Side-chain changes in a minibinder against a YlbF family regulator

The target was a YlbF family regulator from Halobacteria.

Target sequence: MSTESEVEPEIDATTGSQPETVANDLGAAIADMPEYERFVETKAAVERNPEAQQKVQEFERLRDQFVQARQTGEATQDDLETLQNAQQELHEVPEMAEFLQAQDELDARLERLNQEITADLDIDFGDRIGGCCND

Starting binder sequence: SNYFFEFFARKMIEMAKGNLKEAEKHADNPDVRKVIDQVKDLISKAKKGKISETDLIKTHLHLLIQFLAIMKQ

Folding the sequences together gives this model.
Amino acid sequence: MSTESEVEPEIDATTGSQPETVANDLGAAIADMPEYERFVETKAAVERNPEAQQKVQEFERLRDQFVQARQTGEATQDDLETLQNAQQELHEVPEMAEFLQAQDELDARLERLNQEITADLDIDFGDRIGGCCND
Amino acid sequence: SNYFFEFFARKMIEMAKGNLKEAEKHADNPDVRKVIDQVKDLISKAKKGKISETDLIKTHLHLLIQFLAIMKQ
């Protein structure tokens, strides 16, 4: 909320008219979001989990090999299946499953925020065009 | 290892590409073209892992707000 208002001011336009000031305020708000905090916490839990780390390393090895093979035209369907199986094994580790859920919730929140910002533009245009009514 | 960043960045790149597609409809506006170039640069940095998660989110939202401010002029 608020804004802080309270302030004064920053010496410049304090009402958020400057994109850099608005971006800095958004950055601070993002760092405090419960969805972002859960993302950080679950990421750390995966990083501390030896089984998850072993499966991450195996997946990364296979992915790097597959990417290189694809760039040279040598990638096969068996290579893709092997990579997909390693990914599935990683995603079945409980701590990894929690991280993936936290990331999905963060993504959904960011997508909703993106849509709300875009909808404000549409709402503002409608208000200006049809602003003959109650406001 | 950049595994967690790459997994995170994939979704952010998808959102940035969607916004880019909308902005490209107005590419004849020089101010929109500048935003388009910055979104493309953001996508490139995200693919290369040359930006933090927080900066990726901040810059994405900053560029969206700039685009909307231009369109309201």

Every structure and outcome described here was computed, and none was measured in an experiment.

The first variant, F8->S in the binder's first helix, was predicted to be unfavorable for binding. The phenylalanine had rested against target Q103, and with serine in its place the binder could not be positioned reliably. A small hydroxyl side chain covers far less surface than an aromatic ring, so lost packing was a plausible cause. The starting sequence remained the working design.

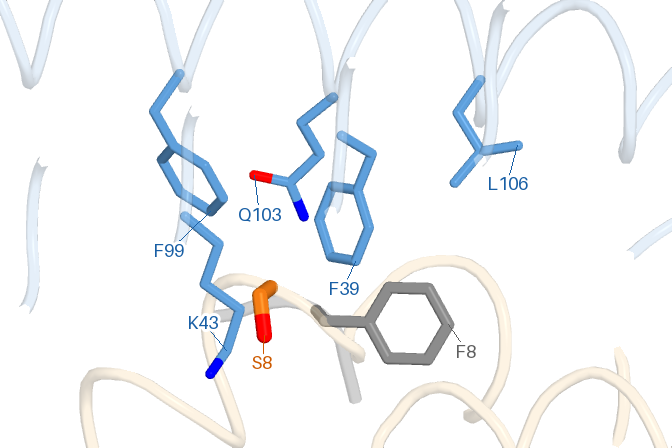
Binder mutation F8->S near target F39, F99 and Q103, with the old side chain in gray, the new one in orange and target residues in blue. Throughout, dashed lines are the polar contacts of just the one model drawn; the description keeps to bonds found in a majority of the models.

H60->Y/M71->D, both in the third helix, reduced predicted target engagement relative to the working design. Binder H60 had formed a hydrogen bond with target N114, while binder M71 had only grazed target F125. No dependable bound structure emerged. Tyrosine may have been too bulky, or aspartate may have been repelled by the target's acidic loop around D122 and D124. The effects could not be separated, and both mutations were dropped.

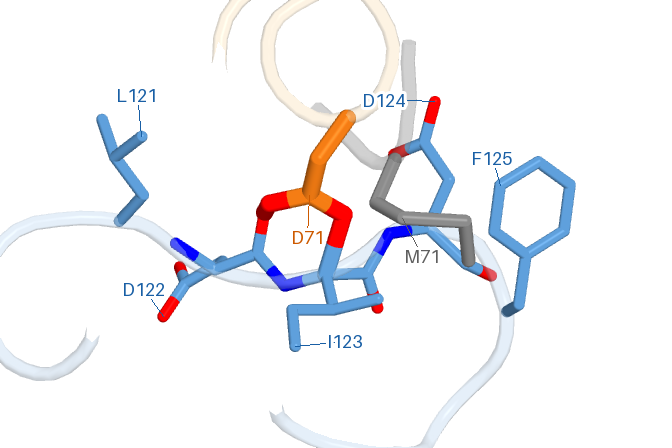
Binder mutation M71->D beside the target segment from L121 to F125.

F7->L, in the first helix, amounted to a large predicted improvement. The phenylalanine had leaned on target Q103, whereas leucine only brushed target L100 and Q103. The gains appeared elsewhere: binder Y3 formed hydrogen bonds with target Q87 and H91, and binder M71 settled against target L121. The smaller side chain probably let its neighbors seat better, which is a reason to look beyond the mutated residue when judging a change. This variant became the working design.

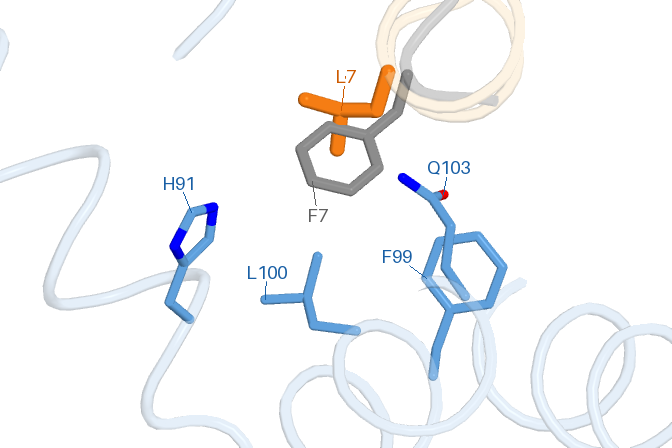
Binder mutation F7->L with target H91, F99, L100 and Q103.

E6->R/F8->N was predicted to be strongly unfavorable for binding. In the working design, binder E6 formed a salt bridge with target R63, and binder F8 now lay against target F39. The variant had no trustworthy placement on the target. Arginine would set a positive charge opposite another, and asparagine would replace a broad nonpolar ring with a small amide. Either change to the first helix could have been responsible, and neither was kept.

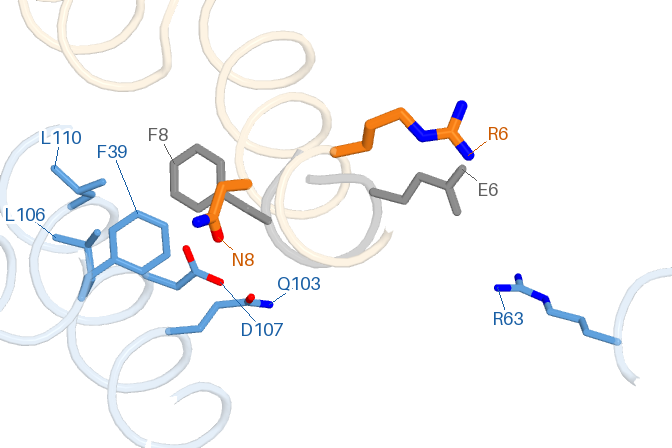
Binder mutations E6->R/F8->N with target F39, R63, Q103 and L106.

With K58->Y in the third helix, modelled target engagement was comparable to that of the working design. Lysine had contacted target G27, and tyrosine extended that contact to target L26 and I30. An aromatic ring is chemically suited to such nonpolar neighbors, so the contacts did not explain the lack of benefit. The binder kept K58.

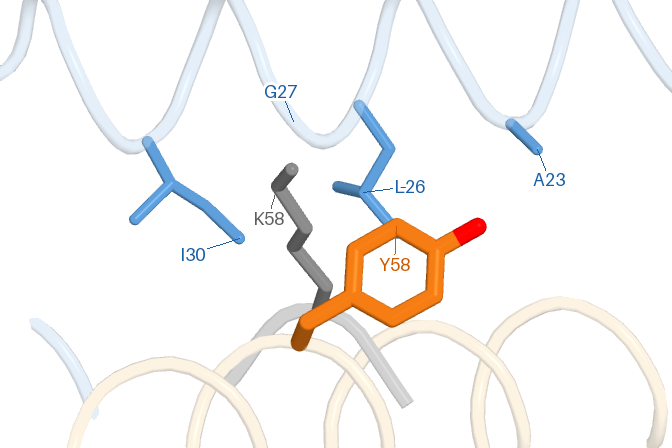
Binder mutation K58->Y facing target A23, L26, G27 and I30.

Y3->N/L7->T, in the first helix, was a large predicted setback. Binder Y3 had nestled against target F59, E60 and L90, with a backbone hydrogen bond to E60 and further hydrogen bonds to Q87 and H91. Binder L7 had only skimmed target L100 and Q103. The variant's bound arrangement was uncertain. Losing tyrosine's reach and packing surface seemed a likely cause, although threonine also suits a helix less well than leucine. The pair was discarded.

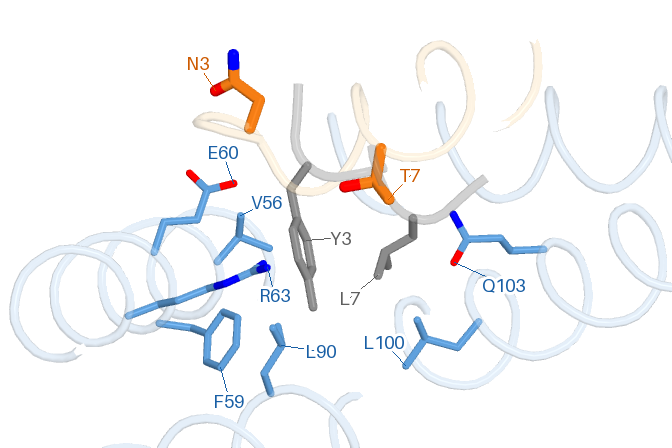
Binder mutations Y3->N/L7->T with target F59, E60, L90, L100 and Q103.

Y3->N/E6->D was computed to be strongly unfavorable for binding. It removed the same tyrosine and shortened the binder's acidic partner for target R63, and again no reliable complex was obtained. Aspartate keeps glutamate's charge but is one carbon shorter, which can put a salt bridge out of reach. Its share of the loss was unknown because it was not tried alone. The working design stayed as it was.

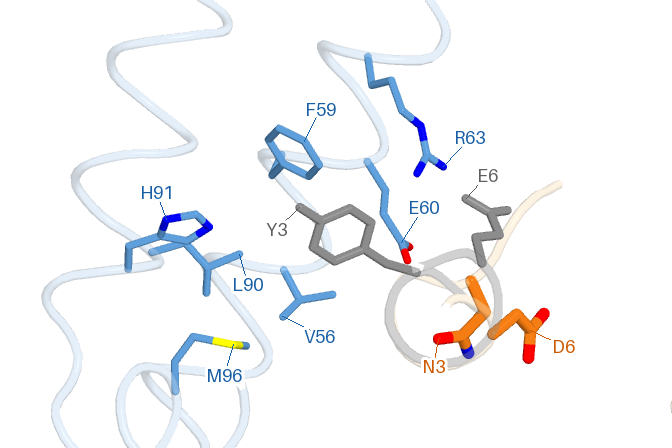
Binder mutations Y3->N/E6->D with target F59, E60, R63 and H91.

H60->Q, in the third helix, left predicted target engagement about level with the working design. The histidine's hydrogen bond to target N114 disappeared and glutamine found no lasting partner, while binder M12 came into contact with target L110. Either that hydrogen bond contributed little or the new packing made up for it. The binder retained H60.

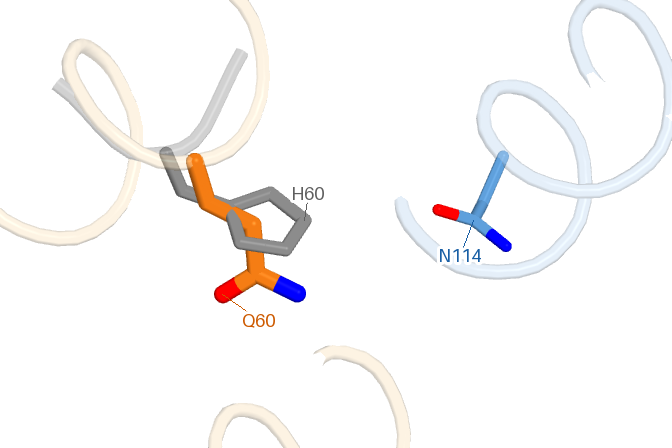
Binder mutation H60->Q next to target N114.

E53->L, also in the third helix, came out as a large setback in the predictions. Glutamate had both lain against target F39 and formed a salt bridge with target K43. Leucine preserved the contact with F39 but could not pair with the lysine, and binder F8 lost its own contact with F39. The charge therefore appeared to matter more here than added hydrophobic surface, perhaps by keeping the surrounding residues aligned. Binder E53 stayed.

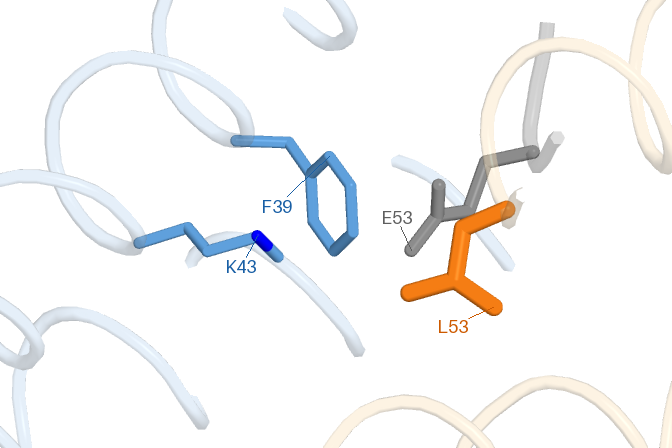
Binder mutation E53->L beside target F39 and K43.

M15->R, in the first helix, was predicted to be roughly neutral for binding. Methionine had rested on target L110 and E111. Arginine instead formed salt bridges with target D107 and E111 and a hydrogen bond to the backbone of D107, while binder F8 gained contact with target Q103. The charges were complementary, but lost packing and the cost of stripping water from charged groups may have cancelled the benefit. The mutation was not carried forward.

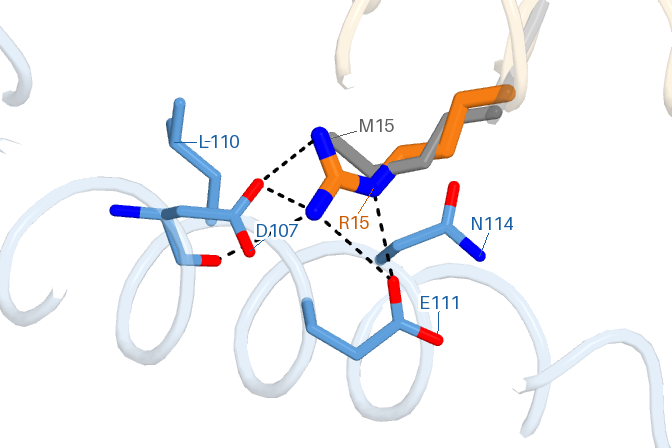
Binder mutation M15->R with target D107, L110, E111 and N114.

L68->V, late in the third helix, improved predicted target engagement relative to the working design. Leucine had been lying against the target loop residues D120 and L121, whereas valine met target I117 and L121. Binder K58 also gained contact with target L26, and binder M71 with target F125. The shorter side chain had traded an acidic neighbor for a hydrophobic one and may have let the helix sit more snugly. V68 joined L7 in the working design.

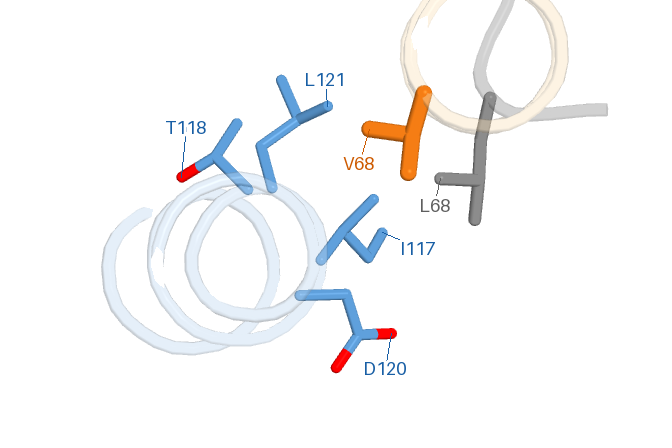
Binder mutation L68->V with target I117, T118, D120 and L121.

L61->P, in the middle of the third helix, was a predicted setback. Leucine had touched target L113, while proline touched target I30. Binder K58 shifted from target L26 to G27, and binder I65 picked up target P19 and A23. Hydrogen bonds were lost between binder H60 and target N114 and between binder Y3 and target Q87. Proline lacks the backbone amide hydrogen that a helix relies on, so distortion could have caused these scattered changes. It was not retained.

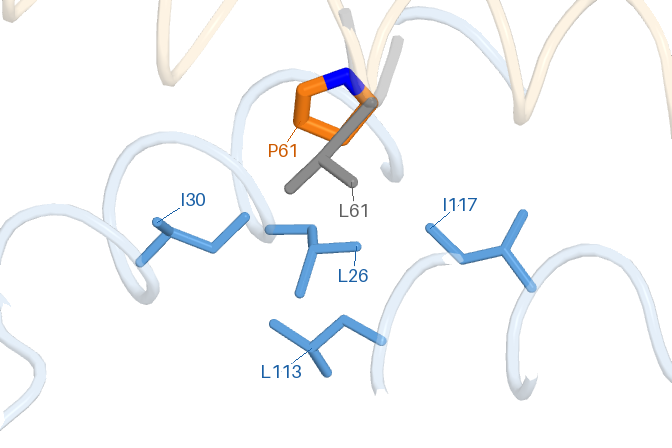
Binder mutation L61->P among target L26, I30, L113 and I117.

L7->F, which restored the starting residue in the first helix, was predicted to be unfavorable for binding. Leucine's backbone hydrogen bond with target Q103 gave way to ring contacts with target L100 and Q103. Binder F4 moved from target V56 to K43, and binder Y3 met V56 but lost its hydrogen bonds to target Q87 and H91. This mirrored the earlier swap, supporting the inference that a ring at binder position 7 kept Y3 from its polar partners. Leucine stayed.

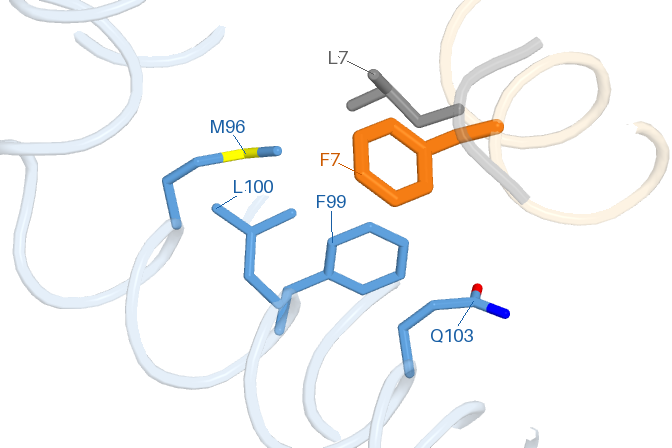
Binder mutation L7->F with target M96, F99, L100 and Q103.

After M71->Q, near the end of the third helix, computed target engagement was comparable to that of the working design. Methionine had contacted target L121 and F125, and glutamine kept only L121. A neutral polar side chain of similar length was thus tolerated, suggesting that the contact with F125 mattered little. The working design was unchanged.

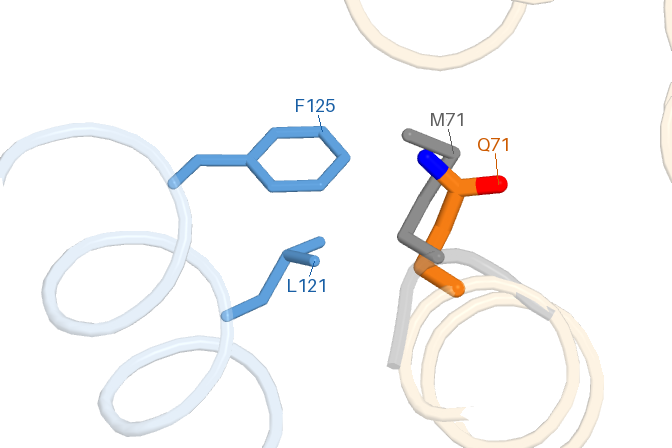
Binder mutation M71->Q beside target L121 and F125.

F4->L/L61->F was predicted to be favorable for binding. In the binder's first helix, L4 kept the former ring's contacts with target V46, M96 and F99 and exchanged V56 for K43. In the third helix, where L61 had reached only target L113, F61 spread across target L26, I30, L110, L113, N114 and I117.

Elsewhere, binder Y3 gained packing against target H91, binder F8 a backbone hydrogen bond with target Q103, and binder I65 a contact with target A23, while binder K58 left target L26. Fuller occupation of the largely hydrophobic groove by F61 was an attractive explanation, but neither mutation was tried alone, so the credit belonged to the pair. Both entered the working design.

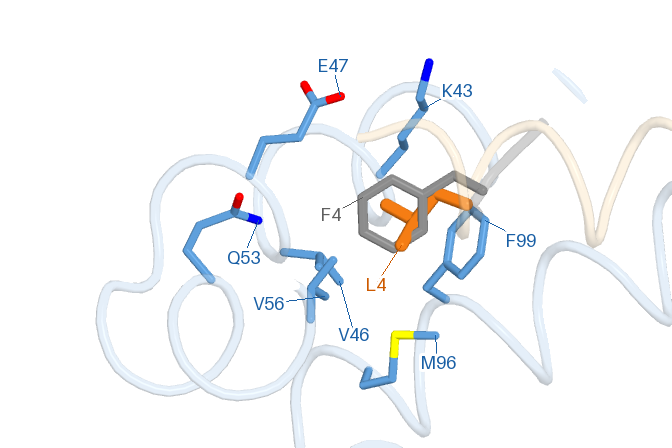
Binder mutation F4->L among target K43, V46, V56, M96 and F99.

Y3->N/F67->I, spanning the first and third helices, represented a predicted setback. Asparagine touched target V56 and E60 but lacked the tyrosine's hydrogen bonds and its packing against target F59, L90, H91 and M96. Binder F67 had rested on target L121, whereas isoleucine made no consistent contact. Binder F8 also lost its backbone hydrogen bond with target Q103, and binder K72 its salt bridge with target D120. Every variant containing Y3->N had fared worse, which pointed to the tyrosine, although each carried a second mutation. The pair was set aside.

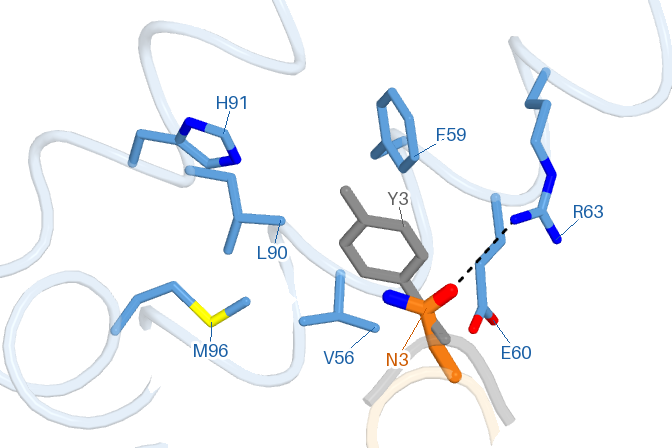
Binder mutation Y3->N with target V56, F59, E60, L90, H91 and M96.

H62->A, in the third helix, was predicted to be about neutral for binding. Histidine had sat against target A23, which alanine only just reached. Removing the ring at so little cost suggested that this contact was peripheral. The binder kept H62.

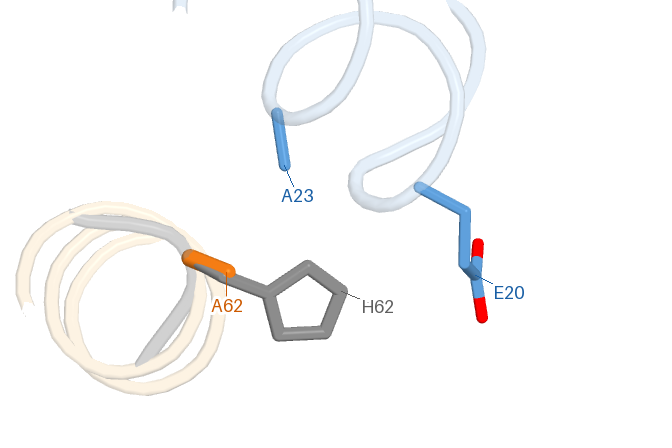
Binder mutation H62->A near target E20 and A23.

The best design overall carried F4->L/F7->L/L61->F/L68->V. Its interface was modelled with confidence, and it was predicted to bind far better than the starting design.

Final binder sequence: SNYLFELFARKMIEMAKGNLKEAEKHADNPDVRKVIDQVKDLISKAKKGKISETDLIKTHFHLLIQFVAIMKQ

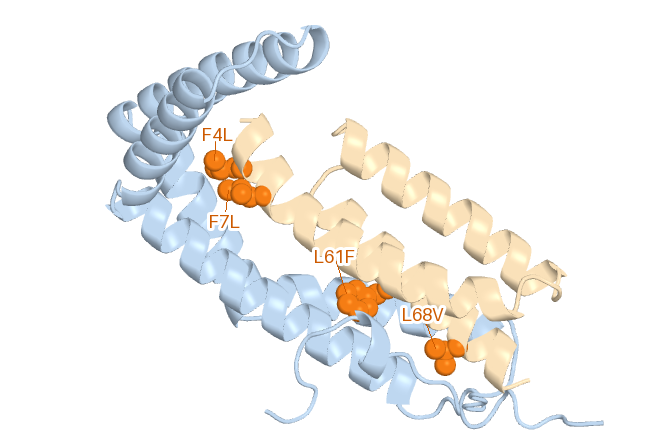
The whole final complex, with the target in pale blue, the binder in pale orange and the side chains that differ from the start as orange spheres.

On the binder's first helix, the predictions favored tyrosine at position 3, where it could pack against target F59 and L90 while hydrogen bonding to Q87 and H91. That arrangement went with leucine rather than phenylalanine at binder position 7. Position 8 did best with its aromatic ring, which finally lay against target F39 and L106. Along the third helix, they favored a compact valine at position 68, against target I117 and L121, and phenylalanine at position 61, in the groove lined by target L26, I30, L113 and I117. The latter was supported only together with leucine at binder position 4.

Around this hydrophobic packing, the predictions favored glutamate at binder position 53 opposite target K43 and, less certainly, at position 6 opposite target R63. They argued against removing those charges, placing small polar residues at binder position 8 and probably 3, or putting proline at position 61. Binder positions 15, 58, 60, 62 and 71 each tolerated a substitution without clear gain, so extra contacts alone were not enough to improve predicted binding.